# A minibinder against a Loktanella Hpt domain

An arginine set among other basic side chains is the landmark of this site on the Hpt domain-containing protein from Loktanella sp. IMCC34160. The design that faces it is a helical minibinder of 66 residues. Every structure here is computed, and every change in binding is a model's estimate, not a measurement.

Target sequence: MPPPPVTRLSPVESLRIDNDLVEGLYADLGREAADLVVCRALEDLANRMNRIEAEHRACAFDLVQKEARRIMAVAQQIGLTEIANAASAVRHCAQAGQTIATVATLARLRRLNDRAMTEIWAGRDAAP

Starting binder: MDKEEKEKIKKEVEELKEQVRKLISKTGGNSKRAKYLERMLEVLDEIDFDADDLEFFIFVAEAFNN

Co-folded model of the target and the binder:
Amino acid sequence: MPPPPVTRLSPVESLRIDNDLVEGLYADLGREAADLVVCRALEDLANRMNRIEAEHRACAFDLVQKEARRIMAVAQQIGLTEIANAASAVRHCAQAGQTIATVATLARLRRLNDRAMTEIWAGRDAAP
Amino acid sequence: MDKEEKEKIKKEVEELKEQVRKLISKTGGNSKRAKYLERMLEVLDEIDFDADDLEFFIFVAEAFNN
Repeated sequence: MPPPPVTRLSPVESLRIDNDLVEGLYADLGREAADLVVCRALEDLANRMNRIEAEHRACAFDLVQKEARRIMAVAQQIGLTEIANAASAVRHCAQAGQTIATVATLARLRRLNDRAMTEIWAGRDAAP
Repeated sequence: MDKEEKEKIKKEVEELKEQVRKLISKTGGNSKRAKYLERMLEVLDEIDFDADDLEFFIFVAEAFNN
């Protein structure tokens, strides 16, 4: 059983991760390549987080929905289930025209994204 | 987004989908690897991409190809 990324996160209370998917990814690609895939996904998620917030500020709610779906897809590919679920909530609230819920779910998505960057990424910042 | 850029992106998506289909065919239908790649293929079918969106998925497909 490969270890999770080097973090202090509690598996019970923290980011919900699809462990079976992550184990398969590391088994198939090896640690170095799998770490790079995760790294690239986290960079992509950070960029998309900034984009979805800008789209929301611009009241471009169709774009918010599309961006949320893209965030879901990237998060799912590296097993970040809680981020994928949070992005799904943003998408559904925006589709339903629920302005307050969309703001709340977007804020939660930002917090989860920031947490993943800080805690999952902590051991990679010095590597080329 | 102009017509040429849209057509270029569509071509890139179809090329990526074909690459993923080839990876799946080499793996066997019930493996965790095949399921992972099939999920990726479903995403590629669904999402209305721009060029920015494809970079991660291209990176993943290339990782499995090596």

That arginine is the target's Arg70, and with Arg48, Arg51, Lys66 and Arg69 it forms a basic patch. The middle of the site includes Val37, Ala41, Ala73, Val74 and Gln77, and at the far end Asp28 lies beside Leu21, Leu25 and Leu29. The binder meets this surface with helix 2, helix 3 and the loop between them. Each mutant is built on the working design, the best so far, and compared with it.

## Arg51, Asp28 and Gln77

Swapped into the starting binder, D52Q is predicted to leave binding about the same. In helix 3, Asp52 forms a salt bridge with the target's Arg51, and Gln52 replaces it with a hydrogen bond. The binder's Asp50 meanwhile pairs with target Arg48 and Arg70, which may offset the lost charge. The mutation is not kept.

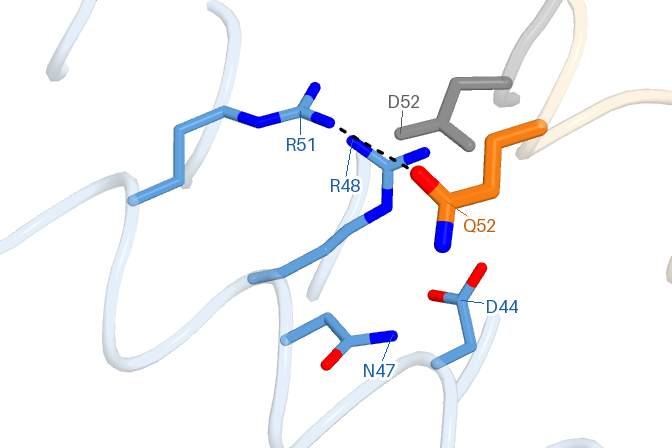
D52Q near target Asp44, Asn47, Arg48 and Arg51, with the old side chain in gray, the new one in orange and target residues in blue. Each close-up shows one of several predicted models, with close polar atoms joined by dashes; the description keeps to bonds found in a majority of the models.

Modelling F64Y suggests better binding. Phe64, near the end of helix 3, rests against target Leu25, Asp28 and Leu29. Tyrosine preserves that packing and adds a hydrogen bond to Asp28, although the binder's Tyr36 loses one to Gln77. A ring tipped with a hydroxyl seems well suited to leucines bordered by a carboxylate. This mutant becomes the working design.

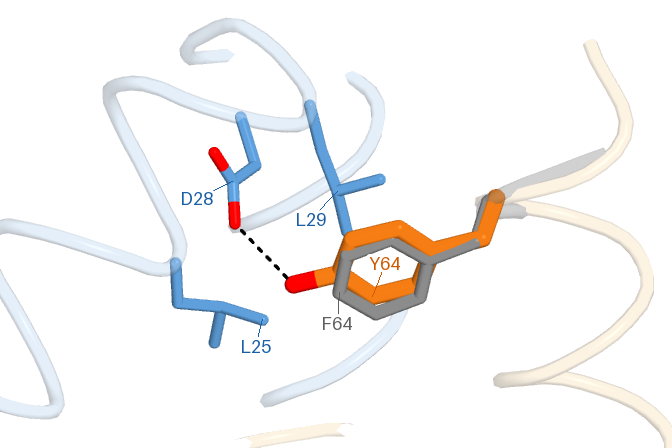
F64Y with target Leu25, Asp28 and Leu29.

Set against the working design, the M40L mutant is expected to bind about equally. Methionine and leucine at this helix 2 position both lean on the target's Gln77, so either nonpolar side chain appears adequate. Elsewhere, binder Tyr36 regains its hydrogen bond to Gln77 and Asp48 loses its salt bridge to Lys66. Met40 stays.

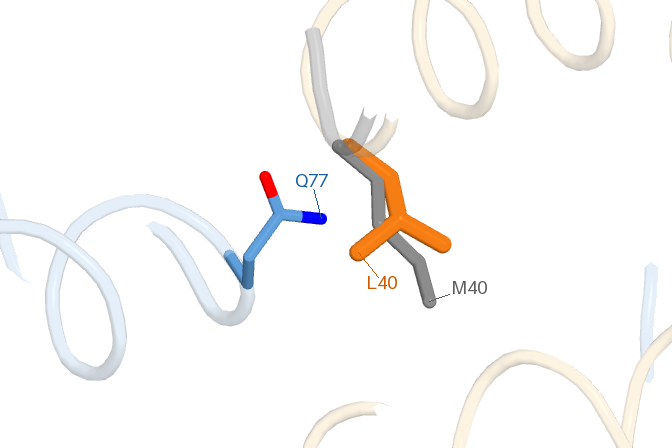
M40L with target Gln77.

## The central face and the basic patch

Introduced together, F56L and F57Y sharply impair predicted binding. In helix 3, Phe56 spans target Val37, Arg40, Ala41, Val74 and Gln77, while Phe57 covers Ala73 and Val74. The mutant cannot be placed on the target with confidence, so its contacts are unknown. Leucine may underfill the space, or the tyrosine hydroxyl may fit badly on a nonpolar surface. Neither can be singled out, and both phenylalanines remain.

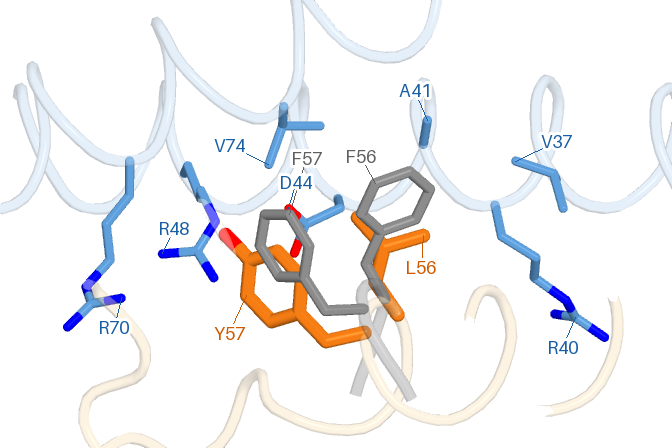
F56L and F57Y with target Val37, Arg40, Ala41, Asp44, Arg48, Arg70 and Val74.

Modelling R39H with D53E points to much poorer binding. Position 39, in helix 2, only grazes the target as either residue. Asp53, in helix 3, forms salt bridges with target Arg48, Arg51 and Arg70, whereas Glu53 holds only Arg70, and binder Phe57 shifts from Val74 toward Gln77. The longer acid may sit awkwardly here, but the histidine could share the blame. The pair is dropped.

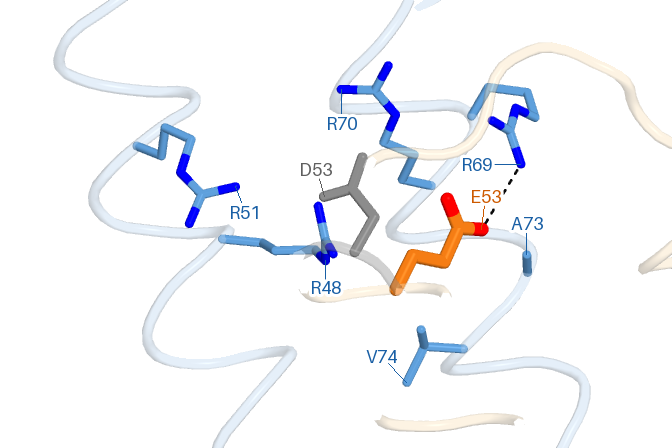
D53E with target Arg48, Arg51, Arg69, Arg70, Ala73 and Val74.

The R39Q mutant and the working design come out about level in predicted binding. The binder's Arg39 merely brushes target Leu21, Gln76 and Gln77. Glutamine finds a hydrogen bond to the Gln76 backbone, while binder Asp48 lets go of Lys66. Arginine is apparently dispensable here, though it stays for lack of any gain.

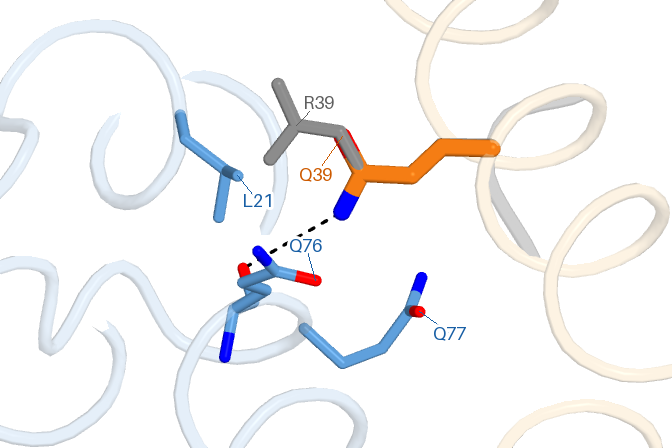
R39Q with target Leu21, Gln76 and Gln77.

With R39G and F59E swapped in, computed binding falls steeply. Phe59, in helix 3, lies across target Leu36, Val37 and Arg40. Glu59 makes no lasting contact, Gly39 hardly reaches Gln77, and the binder adopts a different pose. Putting a charge in place of a packed ring is a plausible cause, but glycine may also loosen helix 2. Neither mutation is kept.

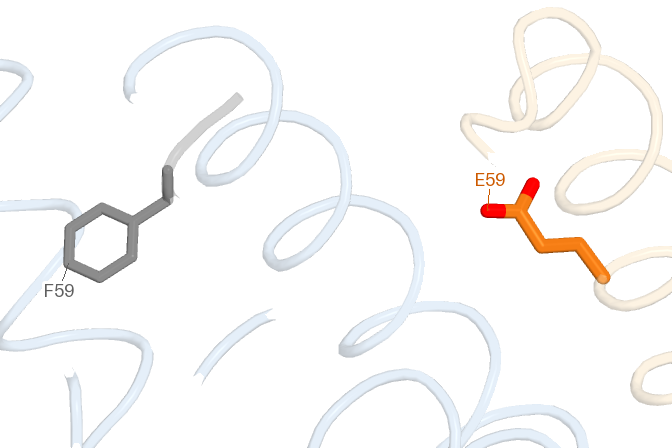
F59E, with the old binder laid onto the new pose and no target residue close enough to be drawn.

Modelling I47E suggests far weaker binding. The binder's Ile47 sits in the loop and packs against target Arg69 and Arg70. An acid might seem a natural partner for them, yet Glu47 only skims Arg70, and binder Met40 loses its hold on Gln77. Arginine has a hydrocarbon stem as well as a charged tip, and this position probably serves to cover the stems. Ile47 stays.

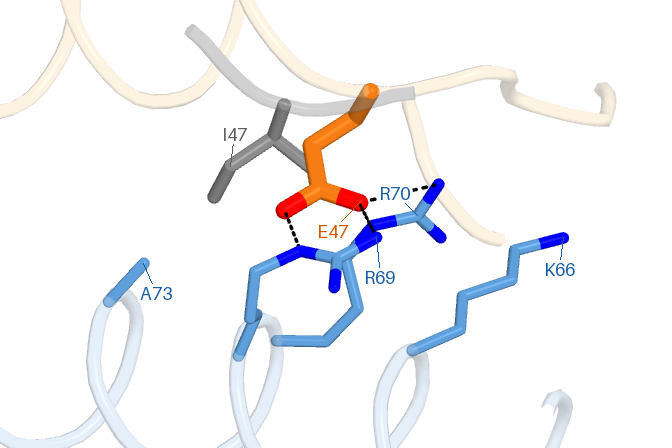
I47E with target Lys66, Arg69, Arg70 and Ala73.

## Asp28 and the nearby leucines

Compared with the working design, the R33K mutant is predicted to bind much the same. Arg33, in helix 2, both packs against the target's Asp28 and forms a salt bridge with it. Lysine retains only the packing, and binder Tyr36 recovers its hydrogen bond to Gln77. The salt bridge seems to add little, and the mutation is not adopted.

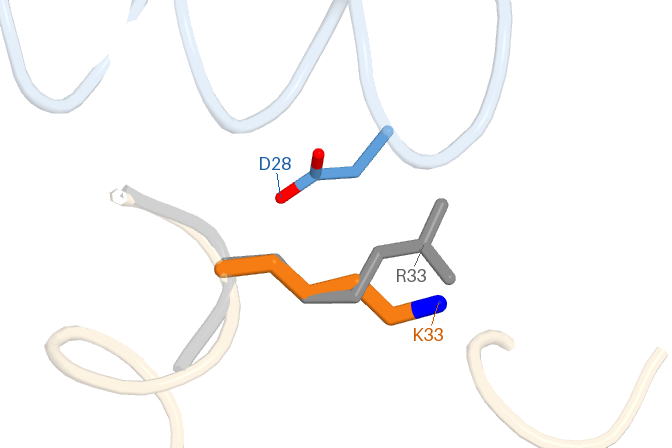
R33K with target Asp28.

Added as a pair, K32R and R33K make no real difference to predicted binding. Lys32, in helix 2, scarcely meets the target's Asp20. Arg32 instead packs on Gly24, hydrogen bonds to its backbone and takes over the Asp28 salt bridge that Lys33 gives up. In effect the charge pair moves along by one residue, and the working design stands.

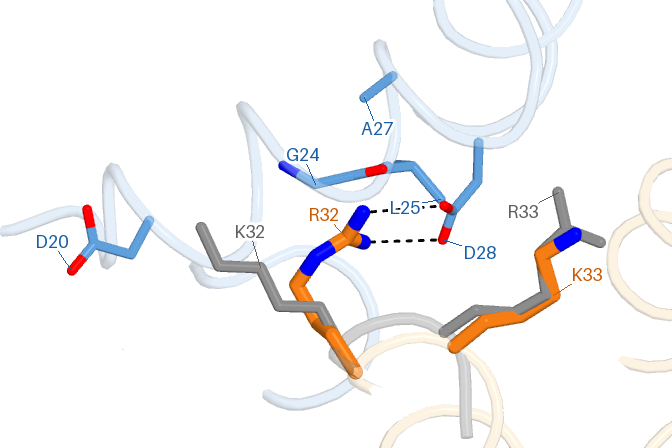
K32R and R33K with target Asp20, Gly24, Leu25, Ala27 and Asp28.

Modelling F59Y indicates essentially unchanged binding. Tyrosine covers target Leu36, Val37 and Arg40 just as phenylalanine does, and binder Phe56 picks up a contact with Ile78. Unlike the hydroxyl at position 64, this one finds no hydrogen bond on the target, which may be why it earns nothing. Phe59 stays.

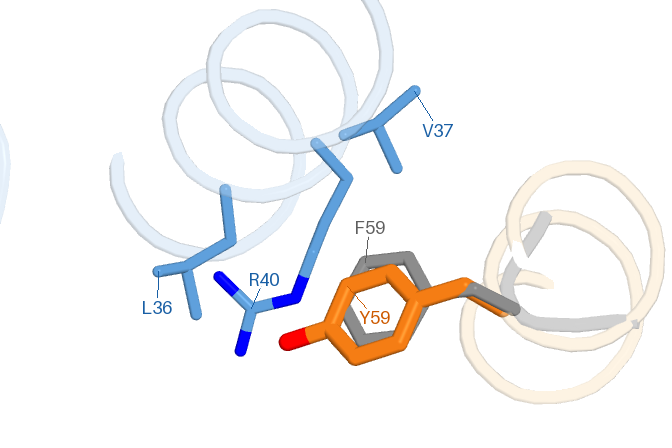
F59Y with target Leu36, Val37 and Arg40.

Next to the working design, the Y64V mutant is expected to bind far more weakly. Valine still touches the target's Leu29 but loses Leu25 and Asp28, hydrogen bond included. A new contact between binder Val60 and target Val37 does not compensate. Taken with the phenylalanine result, this suggests that the ring supplies the reach and the hydroxyl refines the fit. Tyr64 is retained.

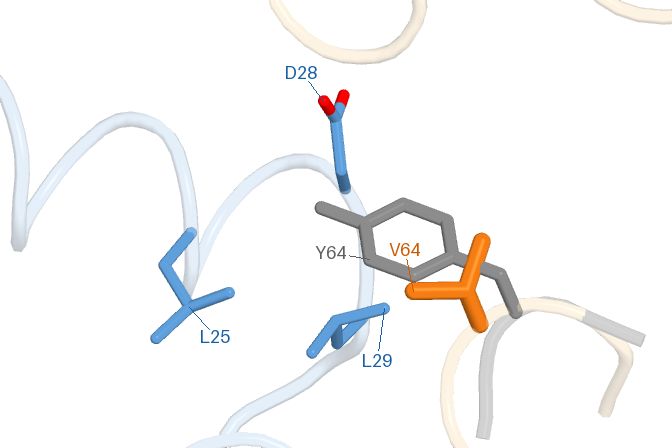
Y64V with target Leu25, Asp28 and Leu29.

## Around Arg70 and Gln77

Swapped in together, R33K and D53L boost predicted binding. Lys33 again packs on the target's Asp28 without a salt bridge. Since R33K alone is neutral in this same design, D53L is the likely source of the gain. Leu53 gives up the salt bridges to target Arg48, Arg51 and Arg70, keeps the packing on Arg70, and removes a negative charge from beside Glu67.

The binder's loop makes up some of the loss, with Asp48 now pairing with Arg70 and Asp50 with Arg48. Binder Tyr36 regains its hydrogen bond to Gln77, while Met40, Val43 and Phe57 each lose some packing. Position 53 may be sheltered enough to favor a nonpolar side chain over either acid. Because leucine sheds even more salt bridges than glutamate, their loss alone is unlikely to explain the earlier drop with R39H and D53E. Both mutations enter the working design.

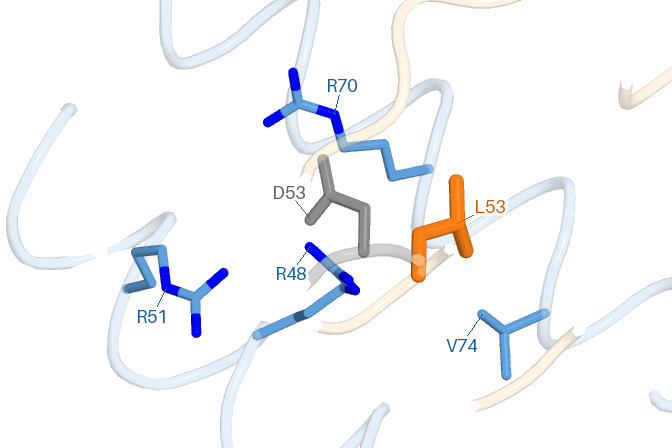
D53L with target Arg48, Arg51, Arg70 and Val74.

Modelling Y36N with I47E suggests poorer binding. Tyr36, in helix 2, packs on target Leu21, Leu25 and Gln77 and hydrogen bonds to Gln77. Asparagine retains hydrogen bonding to that glutamine but none of the packing, and Glu47 has no stable contact where isoleucine met Arg69. The binder's Tyr64 also loses Leu25 and its hydrogen bond to Asp28. I47E is already damaging alone in the previous working design, so the cost of Y36N is uncertain. Neither is carried forward.

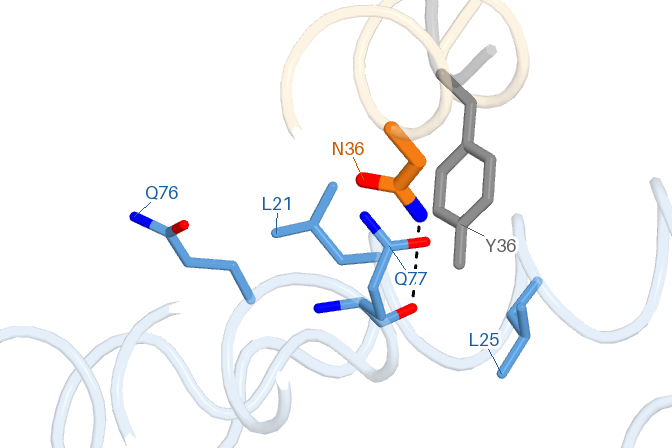
Y36N with target Leu21, Leu25, Gln76 and Gln77.

## The margins of the interface

The mutant carrying V60I and A63L roughly matches the working design in predicted binding. Both positions are in helix 3. Ile60 packs on the target's Val37, which valine only brushes, and Leu63 adds Ala33 to the Leu29 contact that alanine already makes. There appears to be room for more bulk but no reward for it, and the pair is set aside.

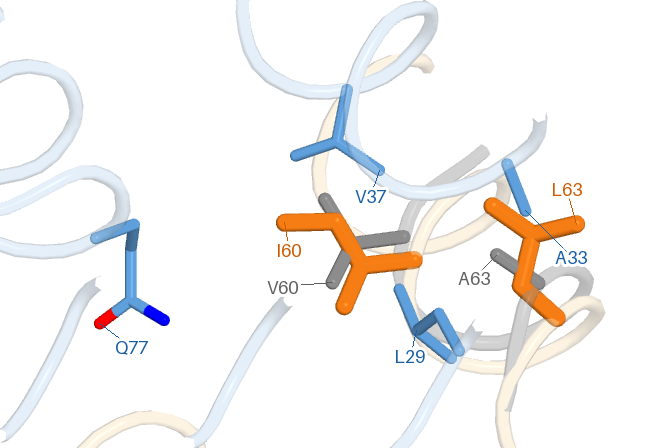
V60I and A63L with target Leu29, Ala33, Val37 and Gln77.

Placed in the working design, V43N has little effect on computed binding. Val43, in helix 2, now only grazes the target's Ala73. Asparagine packs against it and hydrogen bonds to Arg69 and Gln76. Such bonds may do no more than replace those made with water. Val43 stays.

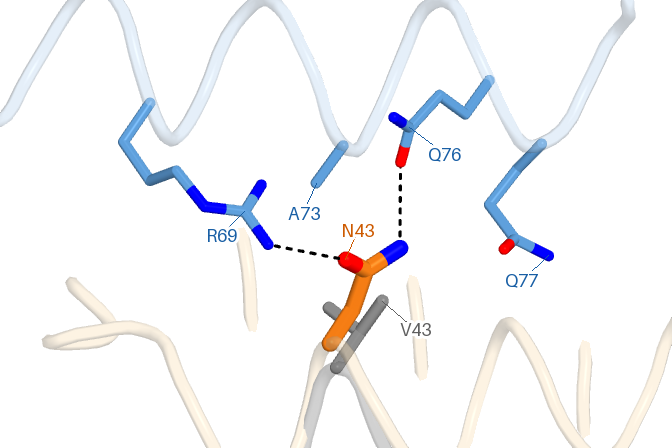
V43N with target Arg69, Ala73, Gln76 and Gln77.

Modelling M40L with V43N suggests about the same binding. Leu40 packs on the target's Gln77, which methionine now hardly reaches, and makes a backbone hydrogen bond to it. Asn43 touches Ala73 and bonds to Arg69, Gln76 and Gln77. However, binder Phe56 and Phe57 both lose Gln77, so helix 2 may simply gain what helix 3 surrenders. The pair is not kept.

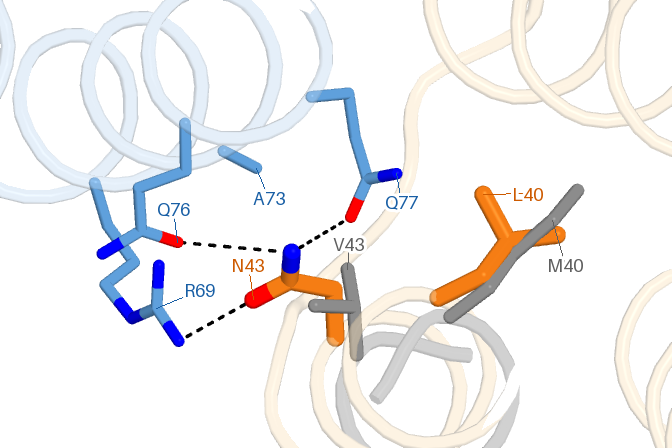
M40L and V43N with target Arg69, Ala73, Gln76 and Gln77.

The G29P mutant is expected to bind about as well as the working design. Position 29 lies in the binder loop leading into helix 2, and neither residue keeps contact with the target. Any stiffening from proline does not show at the interface, and glycine remains.

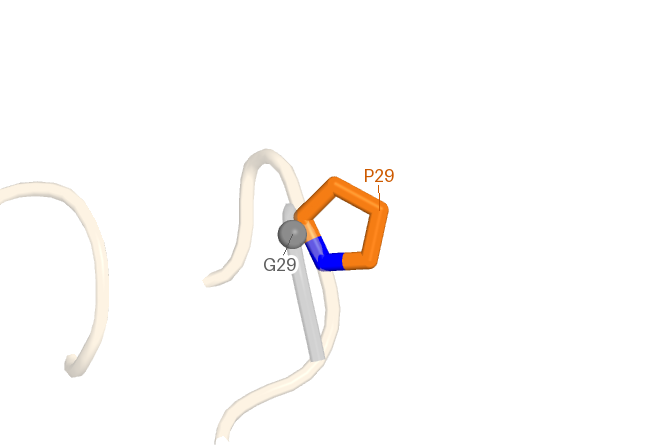
G29P, with no target residue close enough to be drawn.

Swapped into the working design, E62K leaves predicted binding largely unaltered. Neither glutamate nor lysine at this helix 3 position engages the target steadily, which probably explains why reversing the charge matters so little. Glu62 stays.

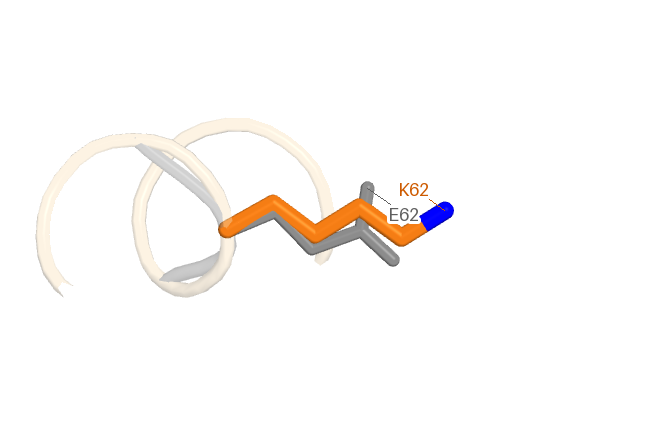
E62K, with no target residue close enough to be drawn.

## What the target asks of a binder

The best design overall carries R33K, D53L and F64Y. It is predicted to bind far better than the starting binder, and its interface is modelled with confidence.

Final binder: MDKEEKEKIKKEVEELKEQVRKLISKTGGNSKKAKYLERMLEVLDEIDFDADLLEFFIFVAEAYNN

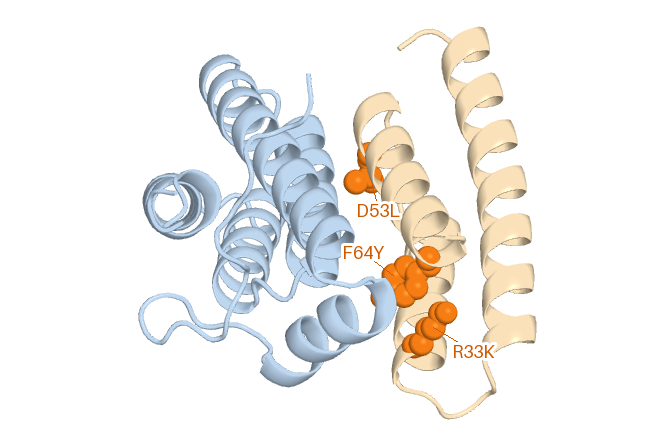
The whole final complex, with the target in pale blue, the binder in pale orange and the side chains that differ from the start as orange spheres.

The predictions favor an aromatic face across the target's nonpolar surface. Tyrosine is the best residue tried at binder position 64, where it covers target Leu25 and Leu29 and hydrogen bonds to Asp28. Position 59 accepts phenylalanine or tyrosine over Leu36, Val37 and Arg40. Binder Phe56, Phe57 and Tyr36 surround the target's Gln77 and are worth preserving, although the evidence for them comes only from double mutants.

At the basic patch, the predictions favor nonpolar side chains against the arginines, with acids alongside. Binder Ile47 lies on target Arg69 and Leu53 on Arg70, while Glu46, Asp48, Asp50 and Asp52 supply the salt bridges. Binder positions 29, 32, 33, 39, 40, 43, 52, 60, 62 and 63 each tolerate a substitution with no predicted gain, even where it adds contacts.

The changes the predictions argue against are shrinking the ring at 64, placing an acid at 47 and, less certainly, putting glutamate at 53 or 59 or altering the phenylalanines at 56 and 57. For all its positive charge, this site appears to want close nonpolar packing more than additional acids.